# Side-chain swaps in a minibinder against a Rhizobium formyl transferase domain

The site posed a problem of mixed chemistry: a binder had to cover nonpolar helical surface while also accommodating charged side chains and the polar backbone of a neighbouring loop and strand. The target was a formyl transferase N-terminal domain-containing protein from Rhizobium sp. Root149, and the binder was an 87-residue miniprotein.

Target sequence: MPDHIREQARYCIGYHPSLLPLHPGKIAVAEAIAAGDRVTGGTVYHLTDAMDGGPIAFQDWCFIGKGETPADLWRRALGPMGLELLLKTVDHLAAYGFIPAEEQERV

Starting binder: RRRRRNVARELVIGIINFVEFMPRRDPEAVAENLPTIERLLRRVFPDASDETMRELRRAIRRLAGGEGAEAFRRVVLRISRELAARR

Predicted starting complex, target first:
């Protein structure tokens, strides 16, 4: 992301398809399934230079289906969830003038 | 309504980050999410023209077809700059 856009924005946010601080990193969906988790979710969070996670803005959760592949879980739940959480974030900023920020607990 | 803000000025949204998690080469997943992505983009860029929205849709479809994220990134950033300059 170009630095001049980041420097003009008050907030930088991202979406991660896990219940952060659980399963950071690029294989989060597959990792939750491999761990045997019965639930997973998605997190909108503030992008920072620190480690793999800034403060959490909004989260939601879903069940992991028995035998469900990462691609199926993304299509069924984690993708649509991410978009709805991003919509919620934009609407919150428009309505209230800020985005919530709750520091992640260390795991 | 006085709290309505120019979201593009105050927020770099994670659409680029979100698209990087989308399964590559899965056109059905892209098609299923396009209406919601468009709603999000219209909330972020309320004055975007229909032409601009068509550009965004094309960029997302190319990304799903196996192109890298850089083309999509360039379209989003160009649109953000253009809308910011109009104000």
């Amino acid at each position: 992301m170009p630095d001049h856009i980041r420097e003009q924005a008050r907030y930088c946010i991202g979406y991660h398809p896990s219940l952060l601080p659980l399963h950071p990193g690029k294989i989060a969906v597959a990792e939750a399934i491999a761990a045997g988790d019965r639930v997973t979710g998605g997190t909108v969070y503030h992008l920072t230079d620190a480690m793999d996670g800034g403060p959490i803005a909004f989260q939601d959760w879903c069940f992991i289906g028995k035998g469900e592949t990462p691609a199926d879980l993304w299509r069924r739940a984690l993708g649509p969830m991410g978009l709805e959480l991003l919509l919620k974030t934009v609407d919150h900023l428009a309505a209230y003038g800020f985005i919530p920020a709750e520091e992640q607990e260390r795991v | 309504r006085r709290r309505r803000r120019n979201v593009a000025r105050e927020l770099v949204i994670g659409i680029i980050n979100f698209v990087e998690f989308m399964p590559r080469r899965d056109p059905e997943a892209v098609a299923e999410n396009l209406p919601t992505i468009e709603r999000l983009l219209r909330r972020v860029f309320p004055d975007a023209s229909d032409e601009t929205m068509r550009e965004l849709r094309r960029a997302i479809r190319r990304l799903a077809g196996g192109e890298g994220a850089e083309a999509f990134r360039r379209v989003v950033l160009r649109i953000s700059r253009e809308l910011a300059a109009r104000r």

All structures were computed, and every effect came from comparing predicted interfaces rather than from measurement.

Initially, binder helix 1 ran past target I13 and Y15 toward W74, while helix 2 lay along target L83, L87 and V90. Each candidate carried one or more binder swaps and was compared with the running best, at first the starting design.

## Candidate 1

With L77->E, the binder was predicted to bind about equally well. Neither side chain at this helix 4 position made steady target contact, which probably explained the tolerance, although the pose shifted. The swap was not kept.

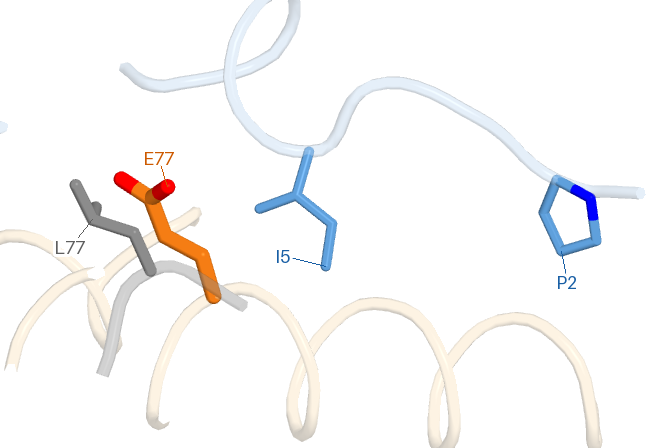
L77->E near target P2 and I5, with the old side chain gray, the new one orange and target residues blue. Dashes in these pictures mark polar contacts in a single prediction; the text counts only contacts that most of the models share.

## Candidate 2

What V12->Y produced was essentially unaltered predicted binding. The helix 1 valine had lacked steady contact, whereas tyrosine reached target M1, I5, C12 and L47, with backbone hydrogen bonds to target Y11 and I13. These additions brought no clear benefit, and valine stayed.

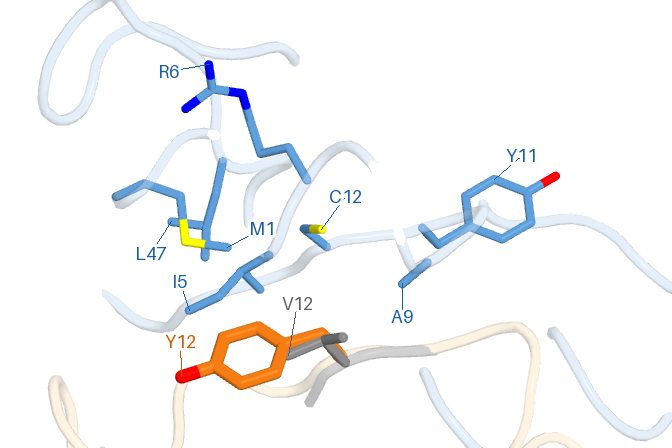
V12->Y among target M1, I5, Y11, C12 and L47.

## Candidate 3

R5->H with N17->Y was predicted to be roughly affinity-neutral. Loop position 5 left target G97 and only grazed L93. In helix 1, asparagine's hydrogen bond to the target Y15 backbone gave way to tyrosine packing on target L83 and L86 in a shifted pose. Gains and losses may have cancelled; neither swap was kept.

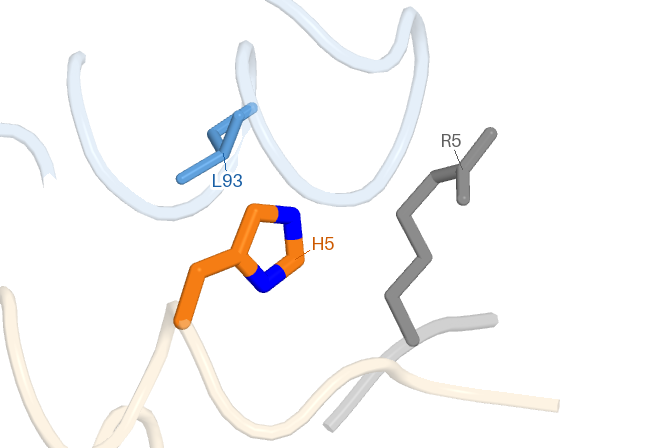
R5->H near target L93, with the old binder laid onto the new pose.

## Candidate 4

When L40->Q was made, predicted binding was far worse, and no reliable pose emerged. The helix 2 leucine had rested against target L86 and L87, a nonpolar patch that probably suited a polar amide poorly.

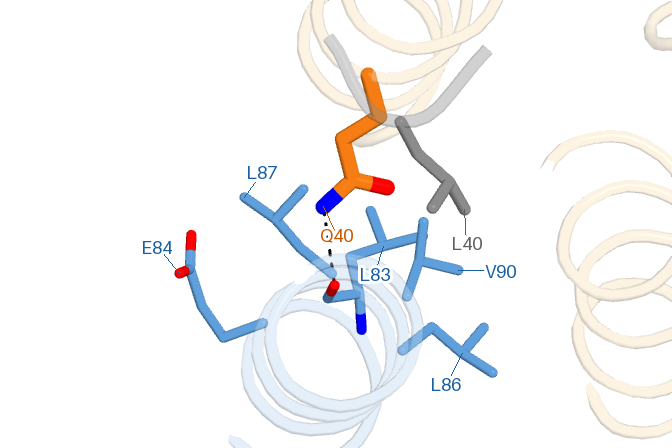
L40->Q beside target L83, L86, L87 and V90.

## Candidate 5

M22->L with R39->Y produced much weaker predicted binding, without a dependable pose. Binder M22 had touched target W74, and binder R39 had formed a salt bridge with target E84. Tyrosine could not replace that charge pairing, but either swap might have been responsible.

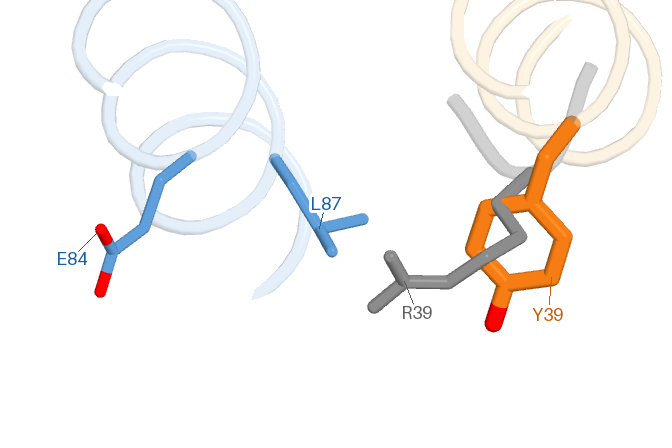
R39->Y beside target E84 and L87.

## Candidate 6

N17->A with I37->V was strongly affinity-reducing in the prediction, leaving the pose uncertain. Alanine lacked asparagine's hydrogen-bonding amide, and valine shortened the helix 2 side chain facing target L83. Since N17 had been replaced without net cost in candidate 3, losing its amide was not a sufficient explanation.

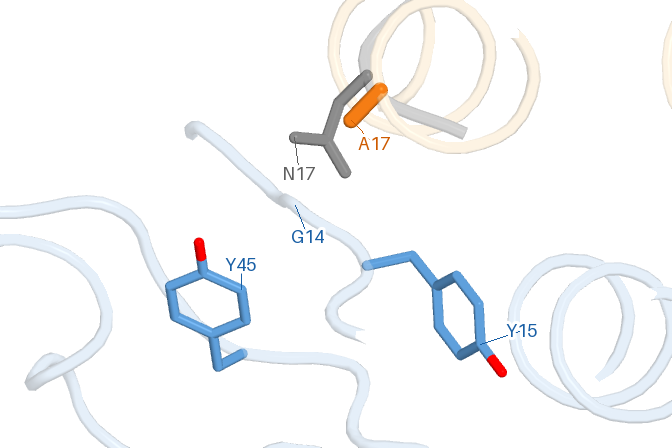
N17->A near target G14, Y15 and Y45.

## Candidate 7

Given V12->I, E32->Y, N33->T and L40->E, the binder was predicted to bind worse. Binder I12 made no steady contact, position 32 moved from target R75 to P80, and T33 still met target L83. Binder E40 kept target L87 but lost L86, and the R39 salt bridge disappeared as the pose shifted. This was consistent with a nonpolar preference at position 40, though no swap was isolated.

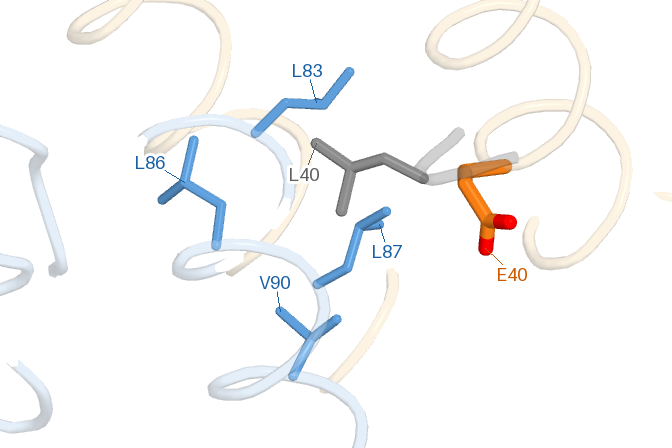
L40->E beside target L83, L86, L87 and V90.

## Candidate 8

What V7->I with A29->T produced was much tighter predicted binding, making this the running best. Loop position 7 moved from target L93 to V90, while helix 2 position 29 gave up a faint contact with target R75. The larger isoleucine may have fitted the nonpolar surface better, but the contacts explained neither the size of the gain nor each swap's share.

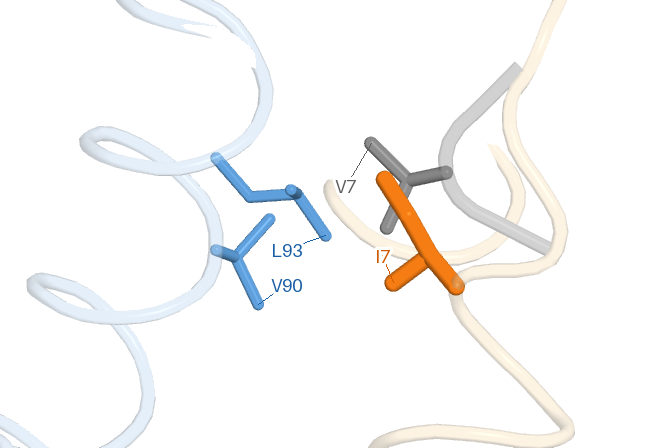
V7->I beside target V90 and L93.

## Candidate 9

F18->Q was predicted to be affinity-reducing. The helix 1 phenylalanine had covered target W74, G79 and L83; glutamine instead met target Y15 and L86. The pose shifted and backbone hydrogen bonds to target I13 were lost. This pocket apparently preferred a nonpolar ring.

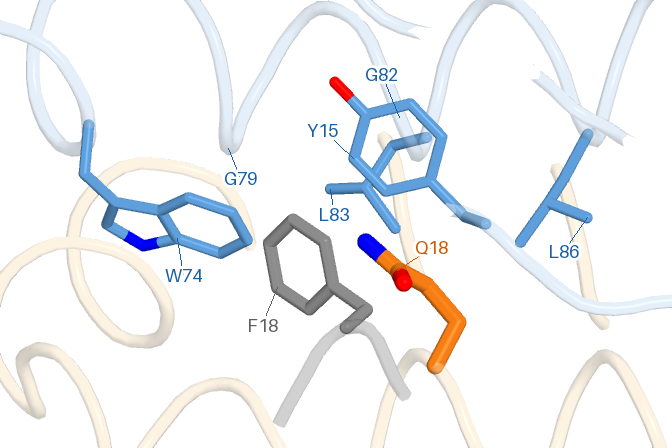
F18->Q among target Y15, W74, G79, L83 and L86.

## Candidate 10

With R4->Y and L11->K, the binder was expected to bind far worse. Loop position 4 lost a marginal contact with target E7. Helix 1 position 11 left target V90 and only brushed R10, and binder I7 also lost V90 as the pose moved. A charge was plausibly unwelcome on that nonpolar surface, although the swaps were not separated.

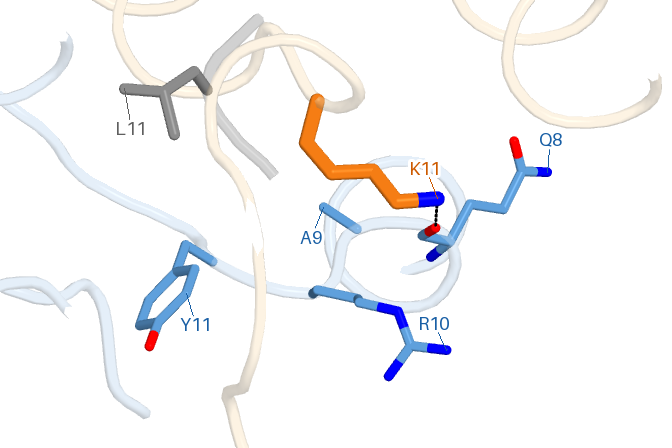
L11->K near target Q8, A9, R10 and Y11, with the old binder laid onto the new pose.

## Candidate 11

A8->S produced tighter predicted binding and became the running best. The loop alanine had made no steady contact, and serine only skimmed target A9, R10 and Y11. The benefit was probably indirect: in the shifted pose, binder L11 formed a backbone hydrogen bond with target Y11, binder E10 met target C12, and binder F18 gained target Y15.

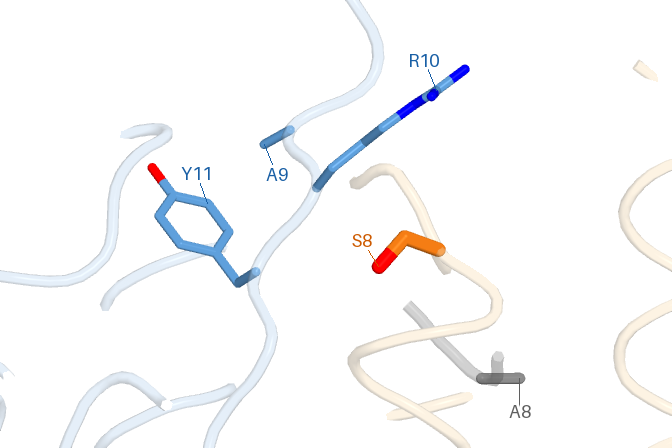
A8->S near target A9, R10 and Y11, with the old binder laid onto the new pose.

## Candidate 12

The prediction for N6->E with R25->V was a large loss of affinity. Loop position 6 lacked steady contact before and after, and both residues at helix 1 position 25 touched target W74. Binder D26 lost target R75, but the contacts did not clearly account for the decline.

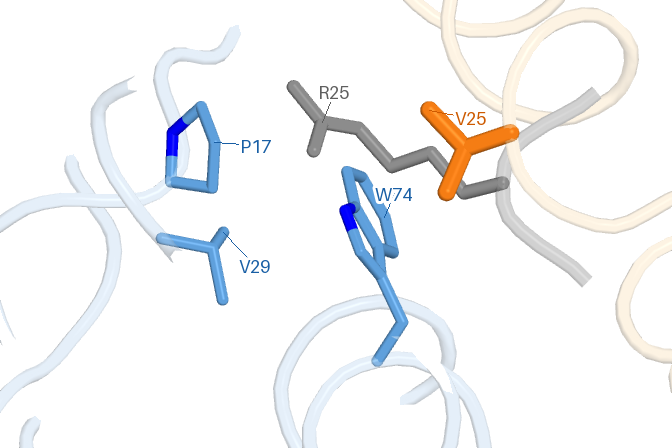
R25->V near target P17, V29 and W74.

## Candidate 13

When E10->L was made, modelled binding was far worse. The helix 1 glutamate had lain against target C12, whereas leucine made only glancing contacts with target Y11, I13 and L93. The pose shifted, breaking the backbone bond to target Y11 and drawing binder M22 off target G79 and L83. Glutamate's polarity may have helped position the helix beside this loop.

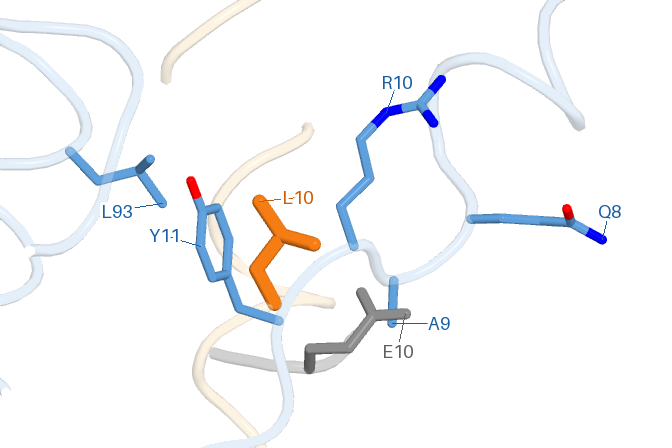
E10->L near target R10, Y11 and L93, with the old binder laid onto the new pose.

## Candidate 14

What E10->I with L11->A produced was far weaker predicted binding and no trustworthy pose. Position 10 again became nonpolar, and position 11 lost most of the side chain that had met target I13. Either could have contributed.

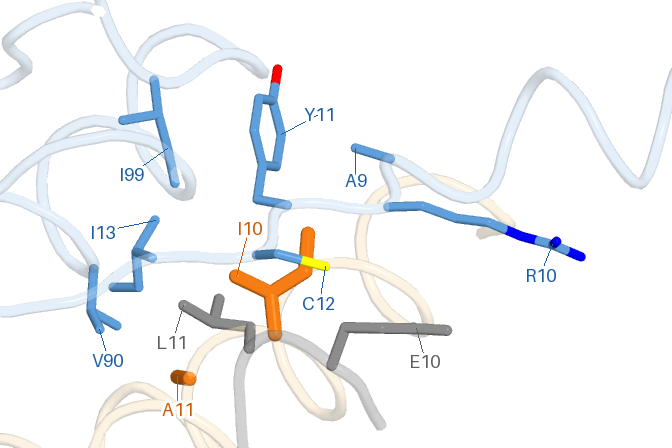
E10->I and L11->A near target R10, Y11, C12 and I13, with the variant laid onto the earlier design's pose.

## Candidate 15

R5->H with F18->Y was predicted to be strongly affinity-reducing. Position 5 lost its packing and hydrogen bond at target A94. Tyrosine hydrogen-bonded to the target G79 backbone but gave up target Y15, G82 and L86 in a shifted pose. The hydroxyl may have disturbed a close fit, though its effect was not isolated.

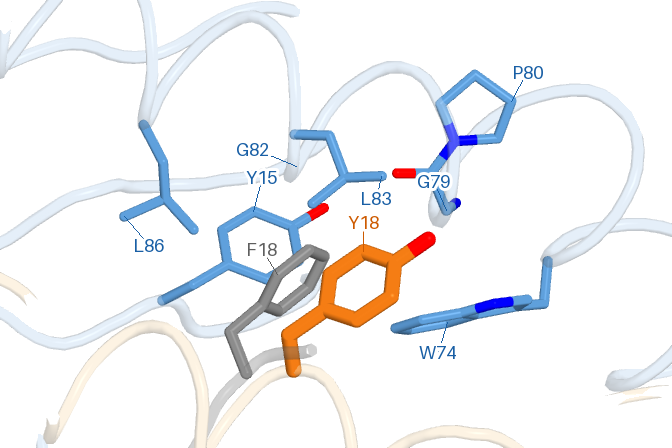
F18->Y among target Y15, W74, G79, G82, L83 and L86.

## Candidate 16

With I37->S, the binder was predicted to bind far worse. Isoleucine had sat against target L83, which the small, polar serine scarcely reached. The pose shifted and contacts with target Y11, C12 and G79 were lost, suggesting that bulk here steadied the wider interface.

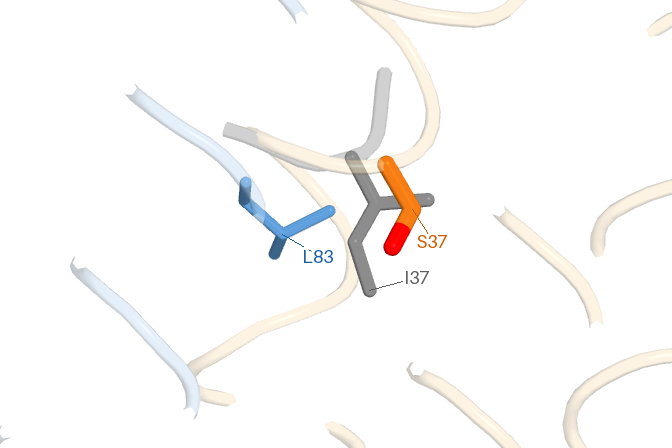
I37->S beside target L83.

## Candidate 17

R5->H, N6->E, L11->V and R43->K together produced tighter predicted binding and became the running best. Binder H5 formed a backbone hydrogen bond with target A94 and extended to Y96 and G97, while E6 grazed target L93. Binder V11 kept the backbone bond to target Y11 and packed there instead of on I13. In helix 2, K43 preserved the salt bridge with target D91. No swap could be credited alone, and H5 and E6 had each appeared in poorer candidates.

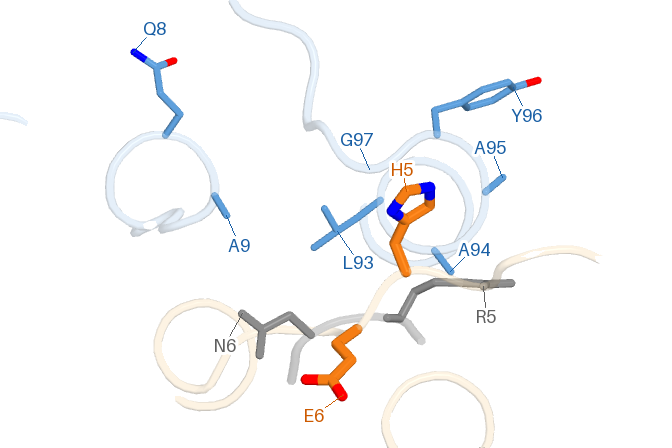
R5->H and N6->E near target L93, A94, Y96 and G97.

## Candidate 18

V11->G with T36->S was sharply affinity-reducing in the prediction. Glycine lost position 11's packing and backbone bond at target Y11, serine loosened helix 2's contact with target L83, and binder R4 and H5 left target A94. Both swaps removed nonpolar bulk, a plausible shared cause.

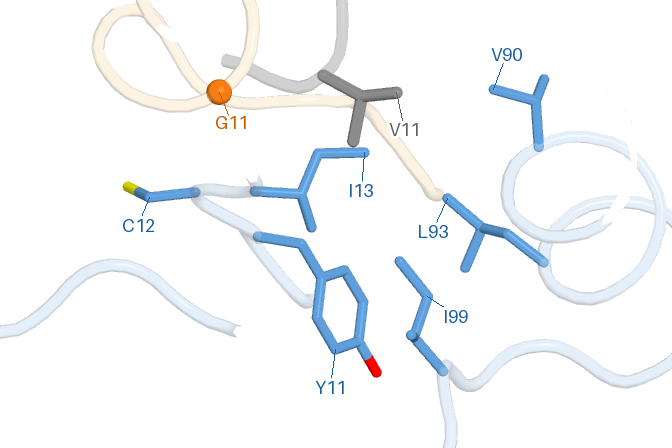
V11->G near target Y11, C12, I13 and V90.

## Candidate 19

When G14->A and F18->Q were made, predicted binding was worse. In helix 1, alanine firmed up a faint contact with target I13, but glutamine retained only target Y15 and L86, losing W74, G79, G82 and L83. The backbone bond to target Y11 also disappeared. The decline echoed that of F18->Q alone.

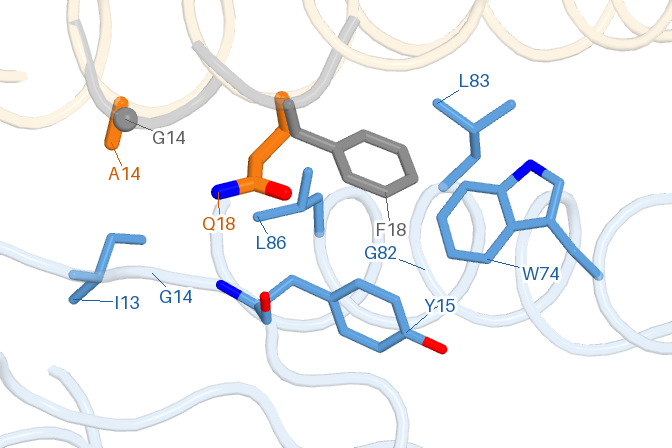
F18->Q and G14->A near target I13, Y15, W74, L83 and L86.

## What the predictions favored

Candidate 17 was the best overall, carrying R5->H, N6->E, V7->I, A8->S, L11->V, A29->T and R43->K. Its interface was confidently modelled, and its predicted binding was far better than that of the starting design.

Final binder: RRRRHEISREVVIGIINFVEFMPRRDPETVAENLPTIERLLRKVFPDASDETMRELRRAIRRLAGGEGAEAFRRVVLRISRELAARR

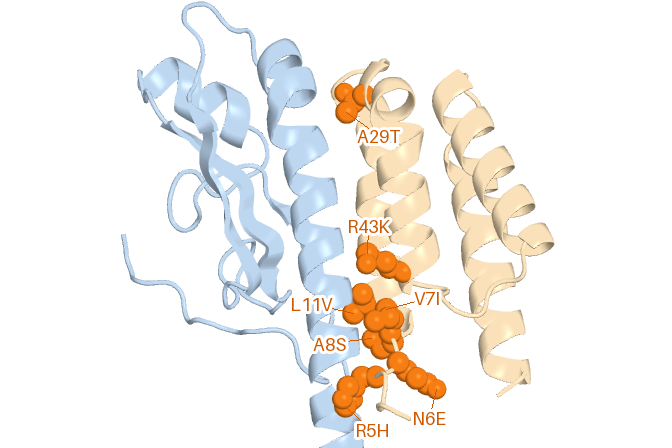
The final complex, with the target pale blue, the binder pale orange and side chains that differ from the start as orange spheres.

The predictions favored a nonpolar core: binder F18 between target Y15, W74 and L83, binder I37 on target L83, and binder L40 on target L86 and L87. Binder M22 and T36 bordered this core but were never changed alone.

Toward the binder's N-terminus, the favored arrangement combined I7 on target V90, L93 and A94, a small polar S8, an acidic E10 beside target R10, and a moderately sized aliphatic residue at position 11. Backbone hydrogen bonds joined binder positions 5 and 11 to target A94 and Y11. Around the rim, binder E32, R39 and K43 complemented the charges of target R75, E84 and D91.

The predictions disfavored polar replacements at binder positions 18, 37 and 40 and nonpolar ones at position 10. Candidates with lysine, alanine or glycine at position 11 also fared poorly, though always alongside another swap. Added contacts alone, as at position 12, did not ensure better predicted binding.